Interviewer: The target is a bacterial EthD family reductase: MKEGRYLWLVTSKAAPGKEEEYNKWYDQHVATFFKFPGLKRVVRNRCYQPMQNPDSCPQYVVIYEFDKKEDLEVFVKSDAAEAARKEFEEGWKGFGDFLWSGWYEPVKKLER

The starting nanobody, numbered sequentially like the target, is: QVQLVESGGGLVQPRGSLRLSCAASGFTYPILFSSWYRQAPGKEREMVSTIDNYLGVINYSDSVKGRFTISRDNAKNTVYLHMNSLKPEDTAVYYCNARNSRGNPWGQGTQVTVSS

Computed backbone of the complex, before any changes:
């Protein structure tokens, strides 16, 4: 990609004893979002080693990547996003907690 | 203990304006969806407006579109409904609703009366 990507970061954690159920649901959830063609990449990441402030380190972060700001703006009104919203409303069974999220614009890119 | 408290209702003339507030307290995890509903005498409770903090999308029912505006002040953990061009048909008890990963509580409601 010629520029850095626009990101949507969503952080969360699984409820105690519910991590398998939480991950199964979330794996489908990101796949539902991924039906939007402008969503170029999604990675679900599990924290394996917290650093300075372990209690404030999210257990999971999902990184949604878009080439342009406009793609993200279209995305949130898309059929894929609406399907994912319904998925949450109908299927979330308390197996985890959302912590924080935000949209990030690129400021500097280095690439090998 | 999670709690939602509506305020700002009252008696208003047709074509008047009101601002409703929904103050949230006791939430440990972020509110993902906030909504205003209303219930008129003898009618079912109906959706008025929803703010989706998960995707950043705002929706309105057709009956209020263009007249009502929902907004959120995250610092105050408060959701507002700005109601303009009020009609007698807008008379109802207005309820706020919030949902996060743990629950989906309702407020107690605030009465809005638009004189006929």
């Amino acid at each position: 990609m010629k520029e850095g990507r626009y990101l949507w970061l969503v952080t969360s954690k699984a409820a105690p004893g519910k991590e398998e159920e939480y991950n199964k649901w979330y794996d489908q959830h990101v796949a539902t979002f991924f039906k939007f063609p402008g969503l170029k990449r999604v990675v679900r990441n599990r924290c394996y080693q917290p650093m300075q402030n372990p209690d404030s380190c999210p257990q999971y972060v999902v990184i949604y990547e878009f080439d342009k700001k406009e793609d993200l703006e279209v995305f949130v009104k898309s059929d894929a996003a609406e399907a994912a919203r319904k998925e949450f409303e109908e299927g979330w069974k308390g197996f985890g907690d959302f912590l924080w999220s935000g949209w990030y614009e690129p400021v500097k890119k280095l690439e090998r | 203990q999670v709690q939602l408290v509506e305020s700002g209702g009252g008696l208003v003339q047709p074509r008047g304006s009101l601002r409703l507030s929904c103050a949230a307290s006791g939430f440990t995890y972020p509110i993902l969806f906030s909504s205003w509903y209303r219930q008129a005498p003898g009618k079912e409770r109906e959706m008025v407006s929803t703010i989706d903090n998960y995707l950043g999308v705002i929706n309105y029912s057709d009956s209020v579109k263009g007249r009502f505006t929902i907004s959120r002040d995250n610092a105050k953990n408060t959701v507002y409904l700005h109601m303009n061009s009020l009609k007698p048909e807008d008379t109802a008890v207005y309820y706020c609703n919030a949902r996060n990963s743990r629950g989906n509580p309702w407020g107690q409601g605030t009465q809005v009366t638009v004189s006929s």

Designer: Every structure and binding outcome here comes from computation, not experiment.

Interviewer: What does P30F+D52N do?

Designer: It is predicted to impair binding. P30 in the binder's CDR1 rested against target L99, and D52 in CDR2 grazed target R85. The variant has no reliable placement, and the two effects cannot be separated.

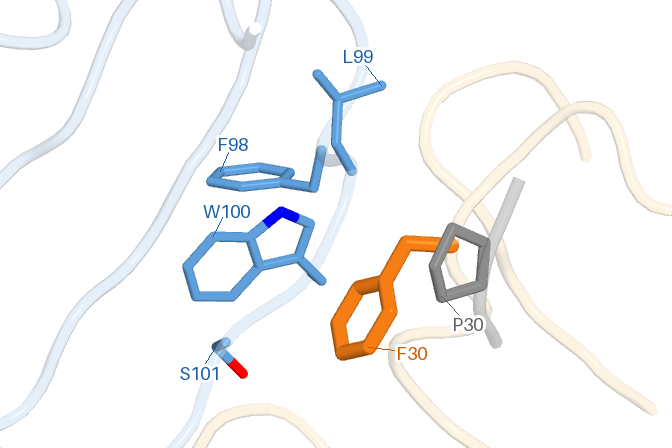
P30F near target F98, L99, W100 and S101, with the old side chain gray, the new one orange and target residues blue. Here and below, any dashes link polar atoms that lie close in one sampled model; a bond that most other predictions lack is treated as absent in the text.

Interviewer: And Y54G+R102N?

Designer: Predicted binding is about the same, so neither change is kept. Y54 in CDR2 lay against target W8, H29, F33 and F98, hydrogen-bonding to H29; glycine only brushes the target. In CDR3, R102 loses its salt bridge to target D97. The binder sits differently, which may compensate.

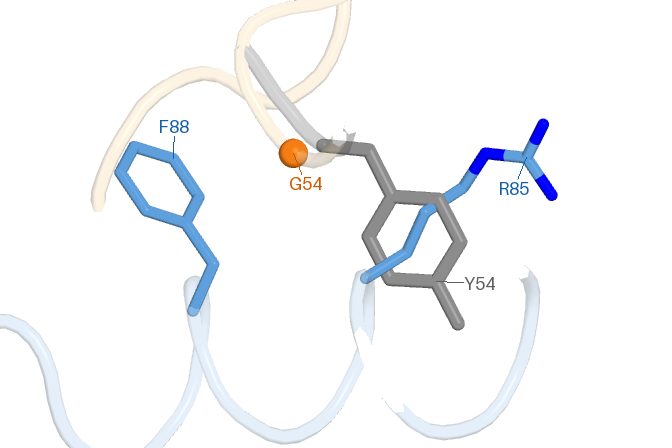
Y54G near target R85 and F88, with the old binder overlaid on the new pose.

Interviewer: How about F33R?

Designer: It is less likely to bind, by the model. The binder's CDR1 ring leaned on R85 and F88 of a target helix. No dependable pose emerges, plausibly because arginine removes that ring and brings positive charge beside R85.

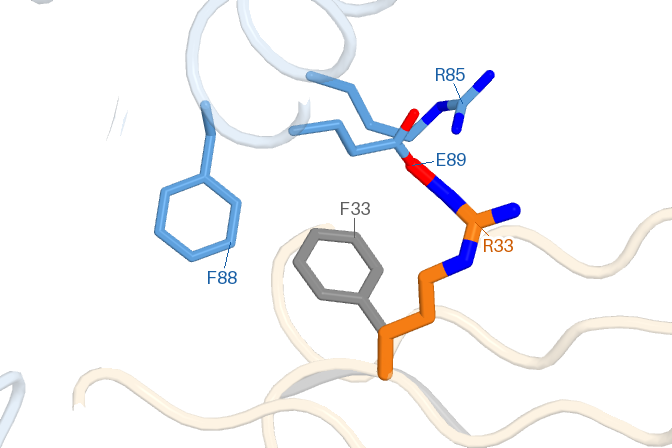
F33R near target R85, F88 and E89.

Interviewer: What happens with S101G?

Designer: We expect a weaker binder. This CDR3 serine touched and hydrogen-bonded to target W92 and D97, while glycine only skims W92 and G94. Binder F33 and R99 also lose packing on target F88, suggesting that serine steadies the wider interface.

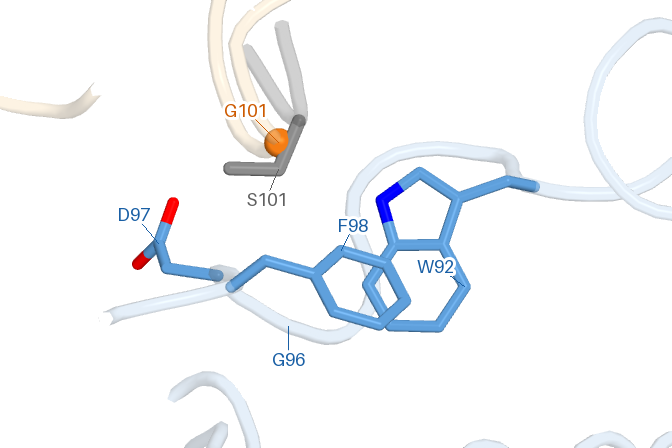
S101G near target W92, G96, D97 and F98.

Interviewer: And R99K+R102Y, both in CDR3?

Designer: The model finds it about as likely to bind, and it is not kept. Lysine loses R99's hold on target F88 and E89, while tyrosine trades the D97 salt bridge for contact with E89. The binder shifts, bringing its P30 and L32 against the helix and pulling its Y29 off target K13 and D97. Gains may offset losses.

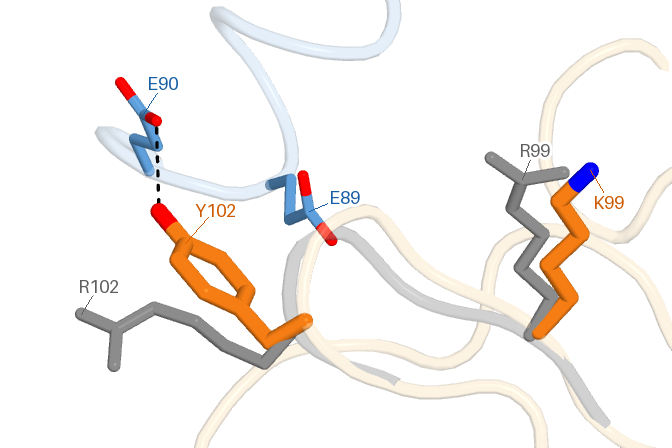
R99K+R102Y near target E89 and E90, with the old binder overlaid on the new pose.

Interviewer: What about L32Q+F33G?

Designer: The pair is predicted to impair binding. Binder L32 nestled against target F88 and F98, beside F33's contacts with the helix. A polar amide and a glycine strip this hydrophobic patch, which may explain why the pose becomes uncertain.

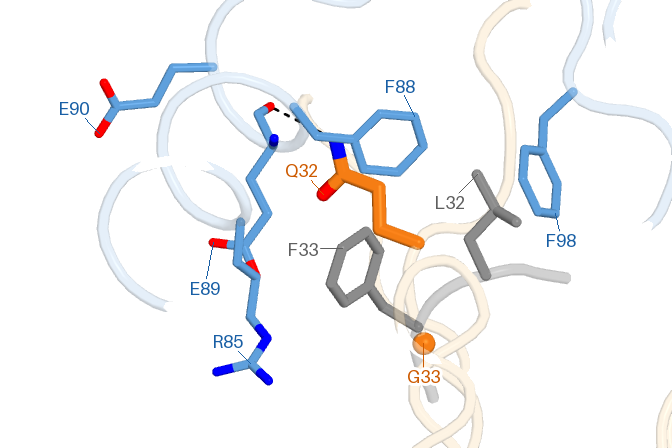
L32Q+F33G near target R85, F88, E89, E90 and F98.

Interviewer: How does N100Q+S101P fare?

Designer: It is expected to be a weaker binder, with no settled pose. Binder N100 hardly reached target F88, but S101 made hydrogen bonds. Proline lacks both its hydroxyl and its backbone NH, a possible cause, though glutamine may contribute.

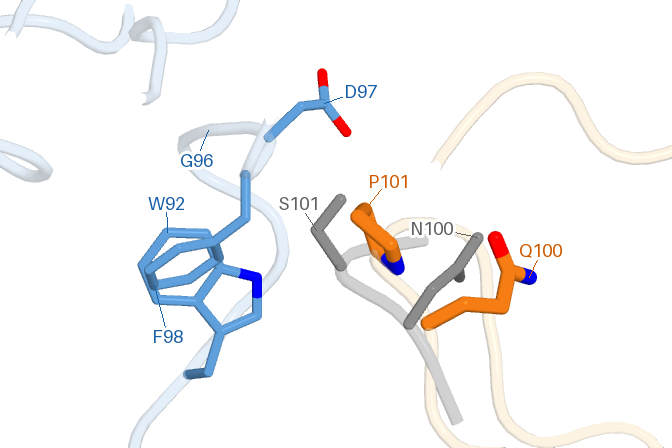
S101P+N100Q near target W92, G96, D97 and F98, overlaid on the earlier design's pose.

Interviewer: And F33P+S101T?

Designer: By the model, it is less likely to bind and cannot be placed reliably. Proline removes the ring facing target R85 and F88. Threonine keeps a hydroxyl but adds a methyl where serine met target W92 and D97. Either could be responsible.

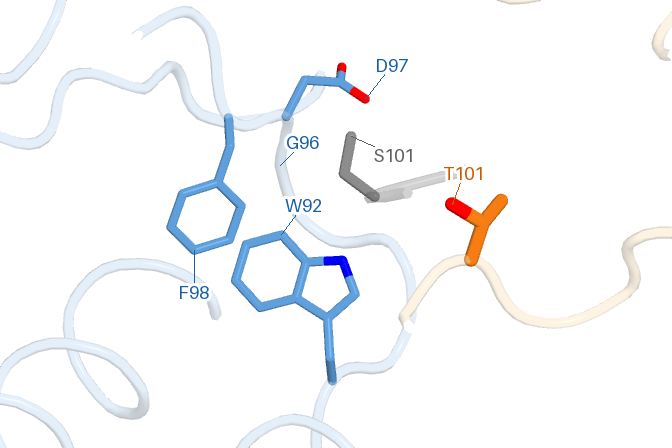
S101T near target W92, G96, D97 and F98, overlaid on the earlier design's pose.

Interviewer: What comes of L55R+S101E?

Designer: A much weaker binder is expected, with no trustworthy pose. L55 in CDR2 sat among target W8, F33, V76 and A81, a nonpolar setting that probably suits arginine poorly. Glutamate may also be repelled by target D97.

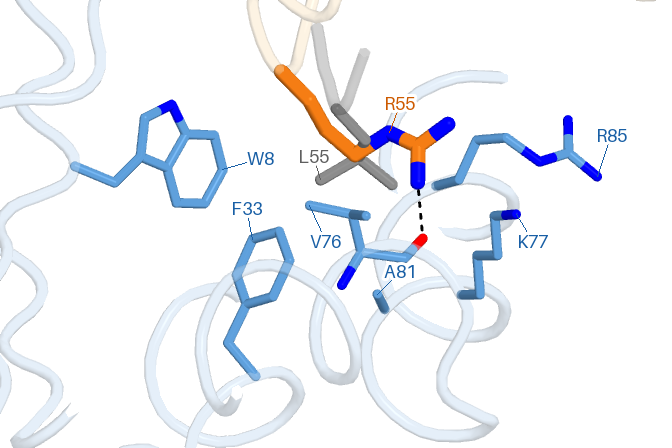
L55R near target W8, F33, V76, K77, A81 and R85.

Interviewer: How about D52N+Y54L?

Designer: It is predicted to improve binding and becomes the best design so far. N52 grazes target R85, as aspartate did. L54 gives up tyrosine's packing and hydrogen bond, only brushing target W8, S101 and W103, and binder L55 leaves target F33 and A81. These contacts do not explain the gain.

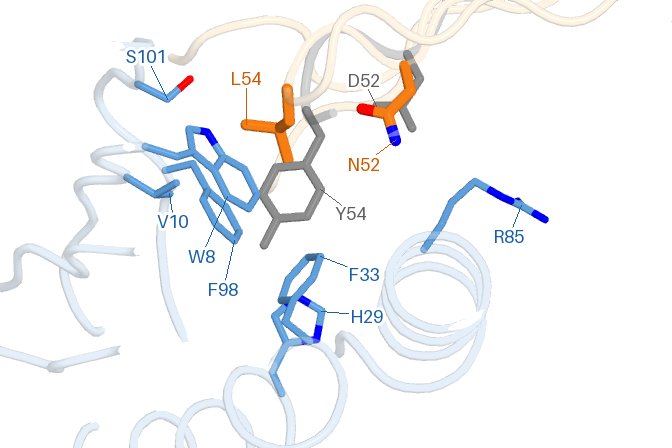
Y54L+D52N near target W8, V10, H29, F33, R85, F98 and S101.

Interviewer: On that design, what does F33R+N52R do?

Designer: It is far less likely to bind, by the model, and has no clear pose. Both binder positions bordered target R85, so the arginines may be repelled, and the ring against target F88 is gone.

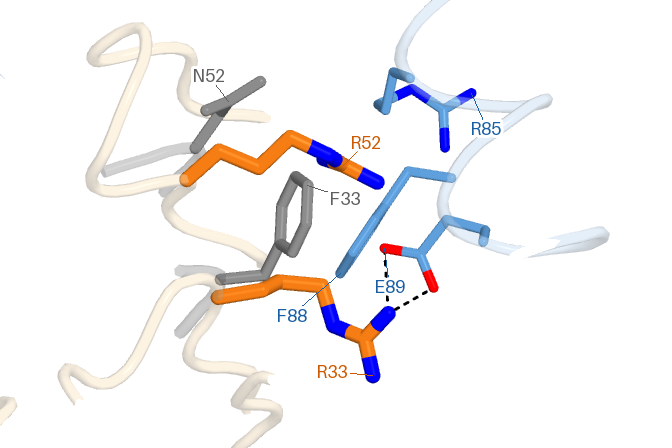
F33R+N52R near target R85, F88 and E89.

Interviewer: And T50I in CDR2?

Designer: It is predicted to impair binding sharply. Neither threonine nor isoleucine makes lasting contact with the target here, so the contacts offer no explanation.

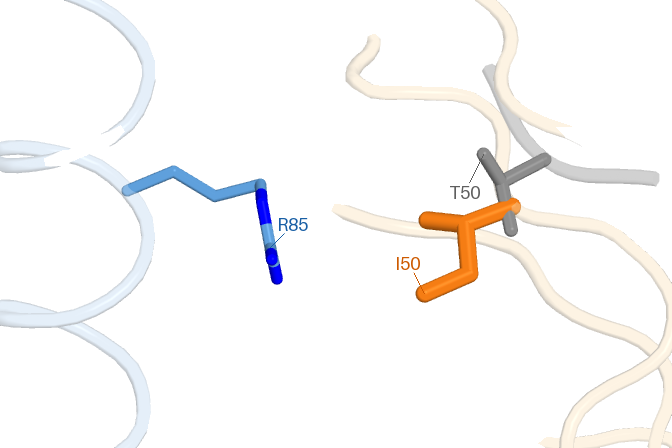
T50I near target R85.

Interviewer: What about V57G?

Designer: This is expected to be a stronger binder and is carried forward. Glycine gives up most of valine's contact with target V76. However, binder L54 now meets target F98, and the backbones of L54 and L55 gain hydrogen bonds to target S101 and W103, respectively. Glycine's flexibility may let CDR2 settle against these strand residues.

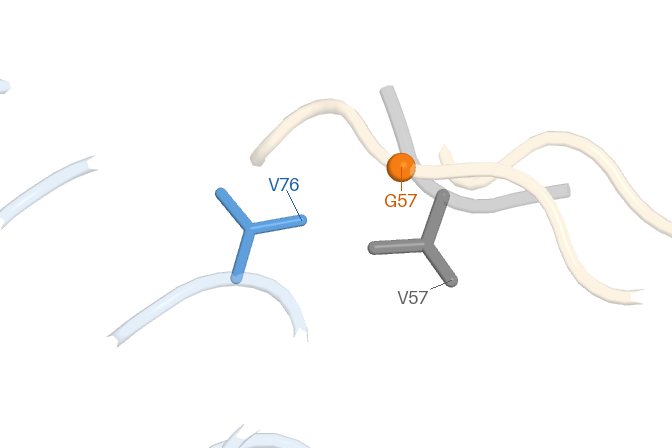
V57G near target V76.

Interviewer: How does L54V+L55Y+G56M+R99L fare?

Designer: The model makes it much less likely to bind, leaving its placement unresolved. Binder L54 lay against target F98, L55 against W8, F75 and V76, G56 near V76, and R99 against F88. Branching and added bulk may disturb CDR2's fit, but no single change can be blamed.

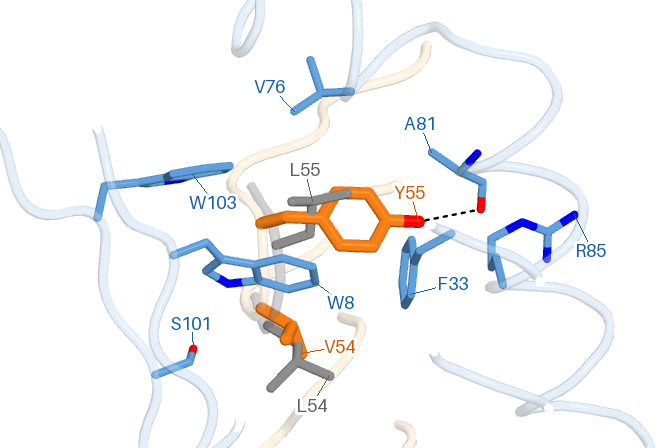
L55Y+L54V near target W8, F33, V76, A81, R85, S101 and W103.

Interviewer: And Y29D+L55I+G57R+R99K?

Designer: We expect a far weaker binder, without a credible pose. Y29 in CDR1 touched target K13, D97 and L99, so aspartate could bring like charges together at D97. Reshaping binder L55 and replacing G57 with arginine might also unseat CDR2.

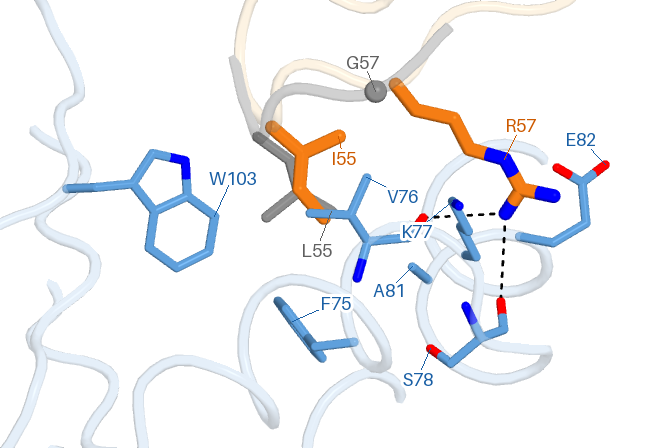
L55I+G57R near target F75, V76, K77, S78, A81, E82 and W103.

Interviewer: What happens with Y29G+F33P+L54I+L55P?

Designer: Together they are predicted to impair binding severely, and the pose is uncertain. CDR1 loses both rings, which contacted target K13 and F88 among others. Isoleucine and proline may also distort the CDR2 backbone that bonded to target W8, S101 and W103.

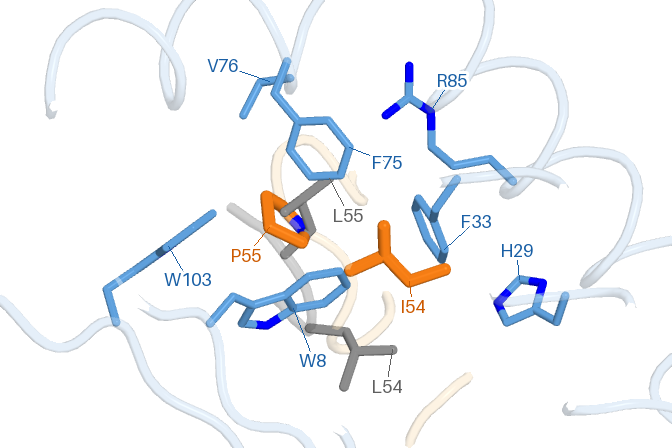
L55P+L54I near target W8, H29, F33, F75, V76, R85 and W103.

Interviewer: And T50I+N59E+R99A+N100T?

Designer: It is more likely to bind, by the model, and becomes the best design so far. Binder positions 50 and 59 had no stable target contact; now both press against target R85, and E59 forms a salt bridge with it despite the nearby negative E82. A99 and T100 only skim target F88, and binder Y29 leaves target K13 and D97. The salt bridge is a plausible contributor, though not isolated. Since T50I alone was unfavorable, its effect seems to depend on the accompanying changes.

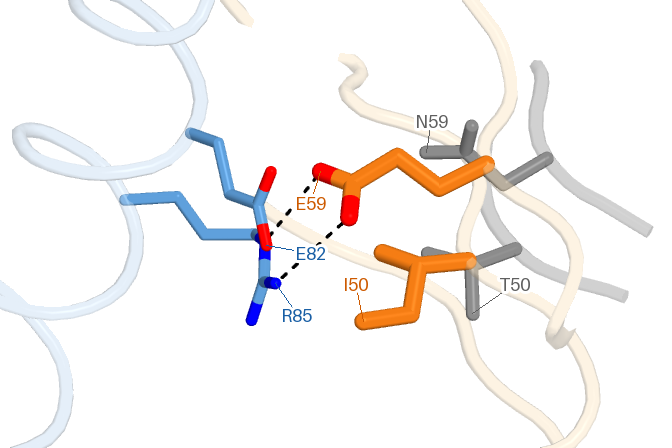
N59E+T50I near target E82 and R85.

Interviewer: What does L32A do?

Designer: It is expected to be a much weaker binder, with no convincing pose. Alanine is probably too short to fill the space that leucine occupied against target F88 and F98. Glutamine here also appeared in an unfavorable design, consistent with a need for nonpolar bulk.

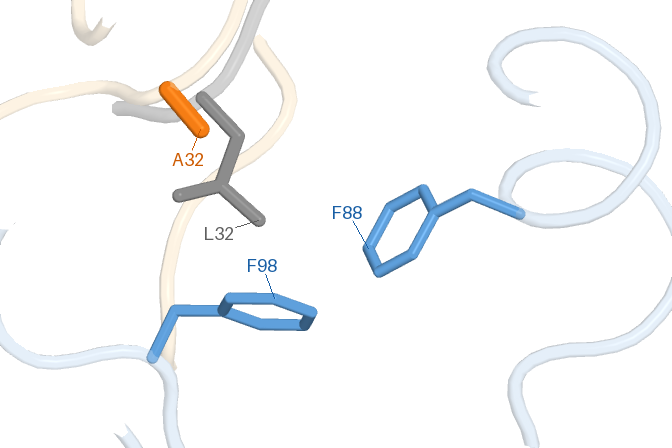
L32A near target F88 and F98, overlaid on the earlier design's pose.

Interviewer: How about P30F+I50T+L54Y+T100D?

Designer: This combination is predicted to impair binding greatly. Binder F30 gains packing against target F98 and L99, and Y54 adds contacts that include hydrogen bonds to target Y26 and H29. D100 only grazes target F88. Meanwhile, binder positions 50 and 59 stop packing against target R85. That loss may matter, but the cause is not isolated.

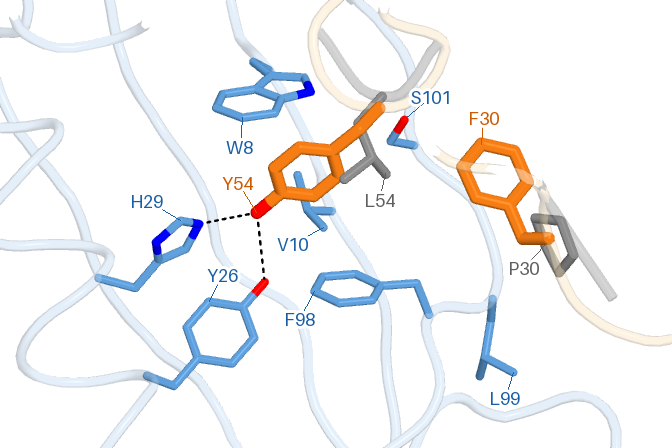
L54Y+P30F near target W8, V10, Y26, H29, F98, L99 and S101.

Interviewer: Which design is best overall?

Designer: The one carrying T50I+D52N+Y54L+V57G+N59E+R99A+N100T. It has a confidently modelled interface and is expected to be a much stronger binder than the start.

Its sequence is: QVQLVESGGGLVQPRGSLRLSCAASGFTYPILFSSWYRQAPGKEREMVSIINNLLGGIEYSDSVKGRFTISRDNAKNTVYLHMNSLKPEDTAVYYCNAATSRGNPWGQGTQVTVSS

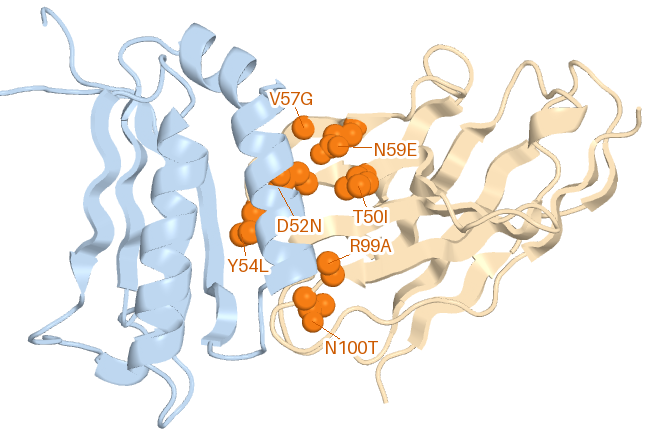
The whole final complex, with the target pale blue, the binder pale orange and side chains that differ from the start as orange spheres.

Interviewer: What does this target want from a binder?

Designer: The predictions favor hydrophobic bulk in CDR1, with L32 against target F88 and F98, and F33 against R85 and F88. In CDR2, they favor leucine at 54 against target F98 and at 55 against W8, F75 and V76. Both form backbone hydrogen bonds to the target's strand residues, apparently helped by glycine at 57.

At target R85, the favored design pairs nonpolar I50 with acidic E59, although isoleucine without its accompanying changes was unfavorable. In CDR3, the small, polar S101 hydrogen-bonds to target W92 and F98. Binder R102 forms a salt bridge with target D97, but seems more replaceable.

The predictions argue against shrinking binder L32, replacing binder F33 or S101, and putting arginine beside target R85. Designs that altered binder L55 also fared poorly, though always with other changes. Extra contacts alone are no guarantee of better predicted binding.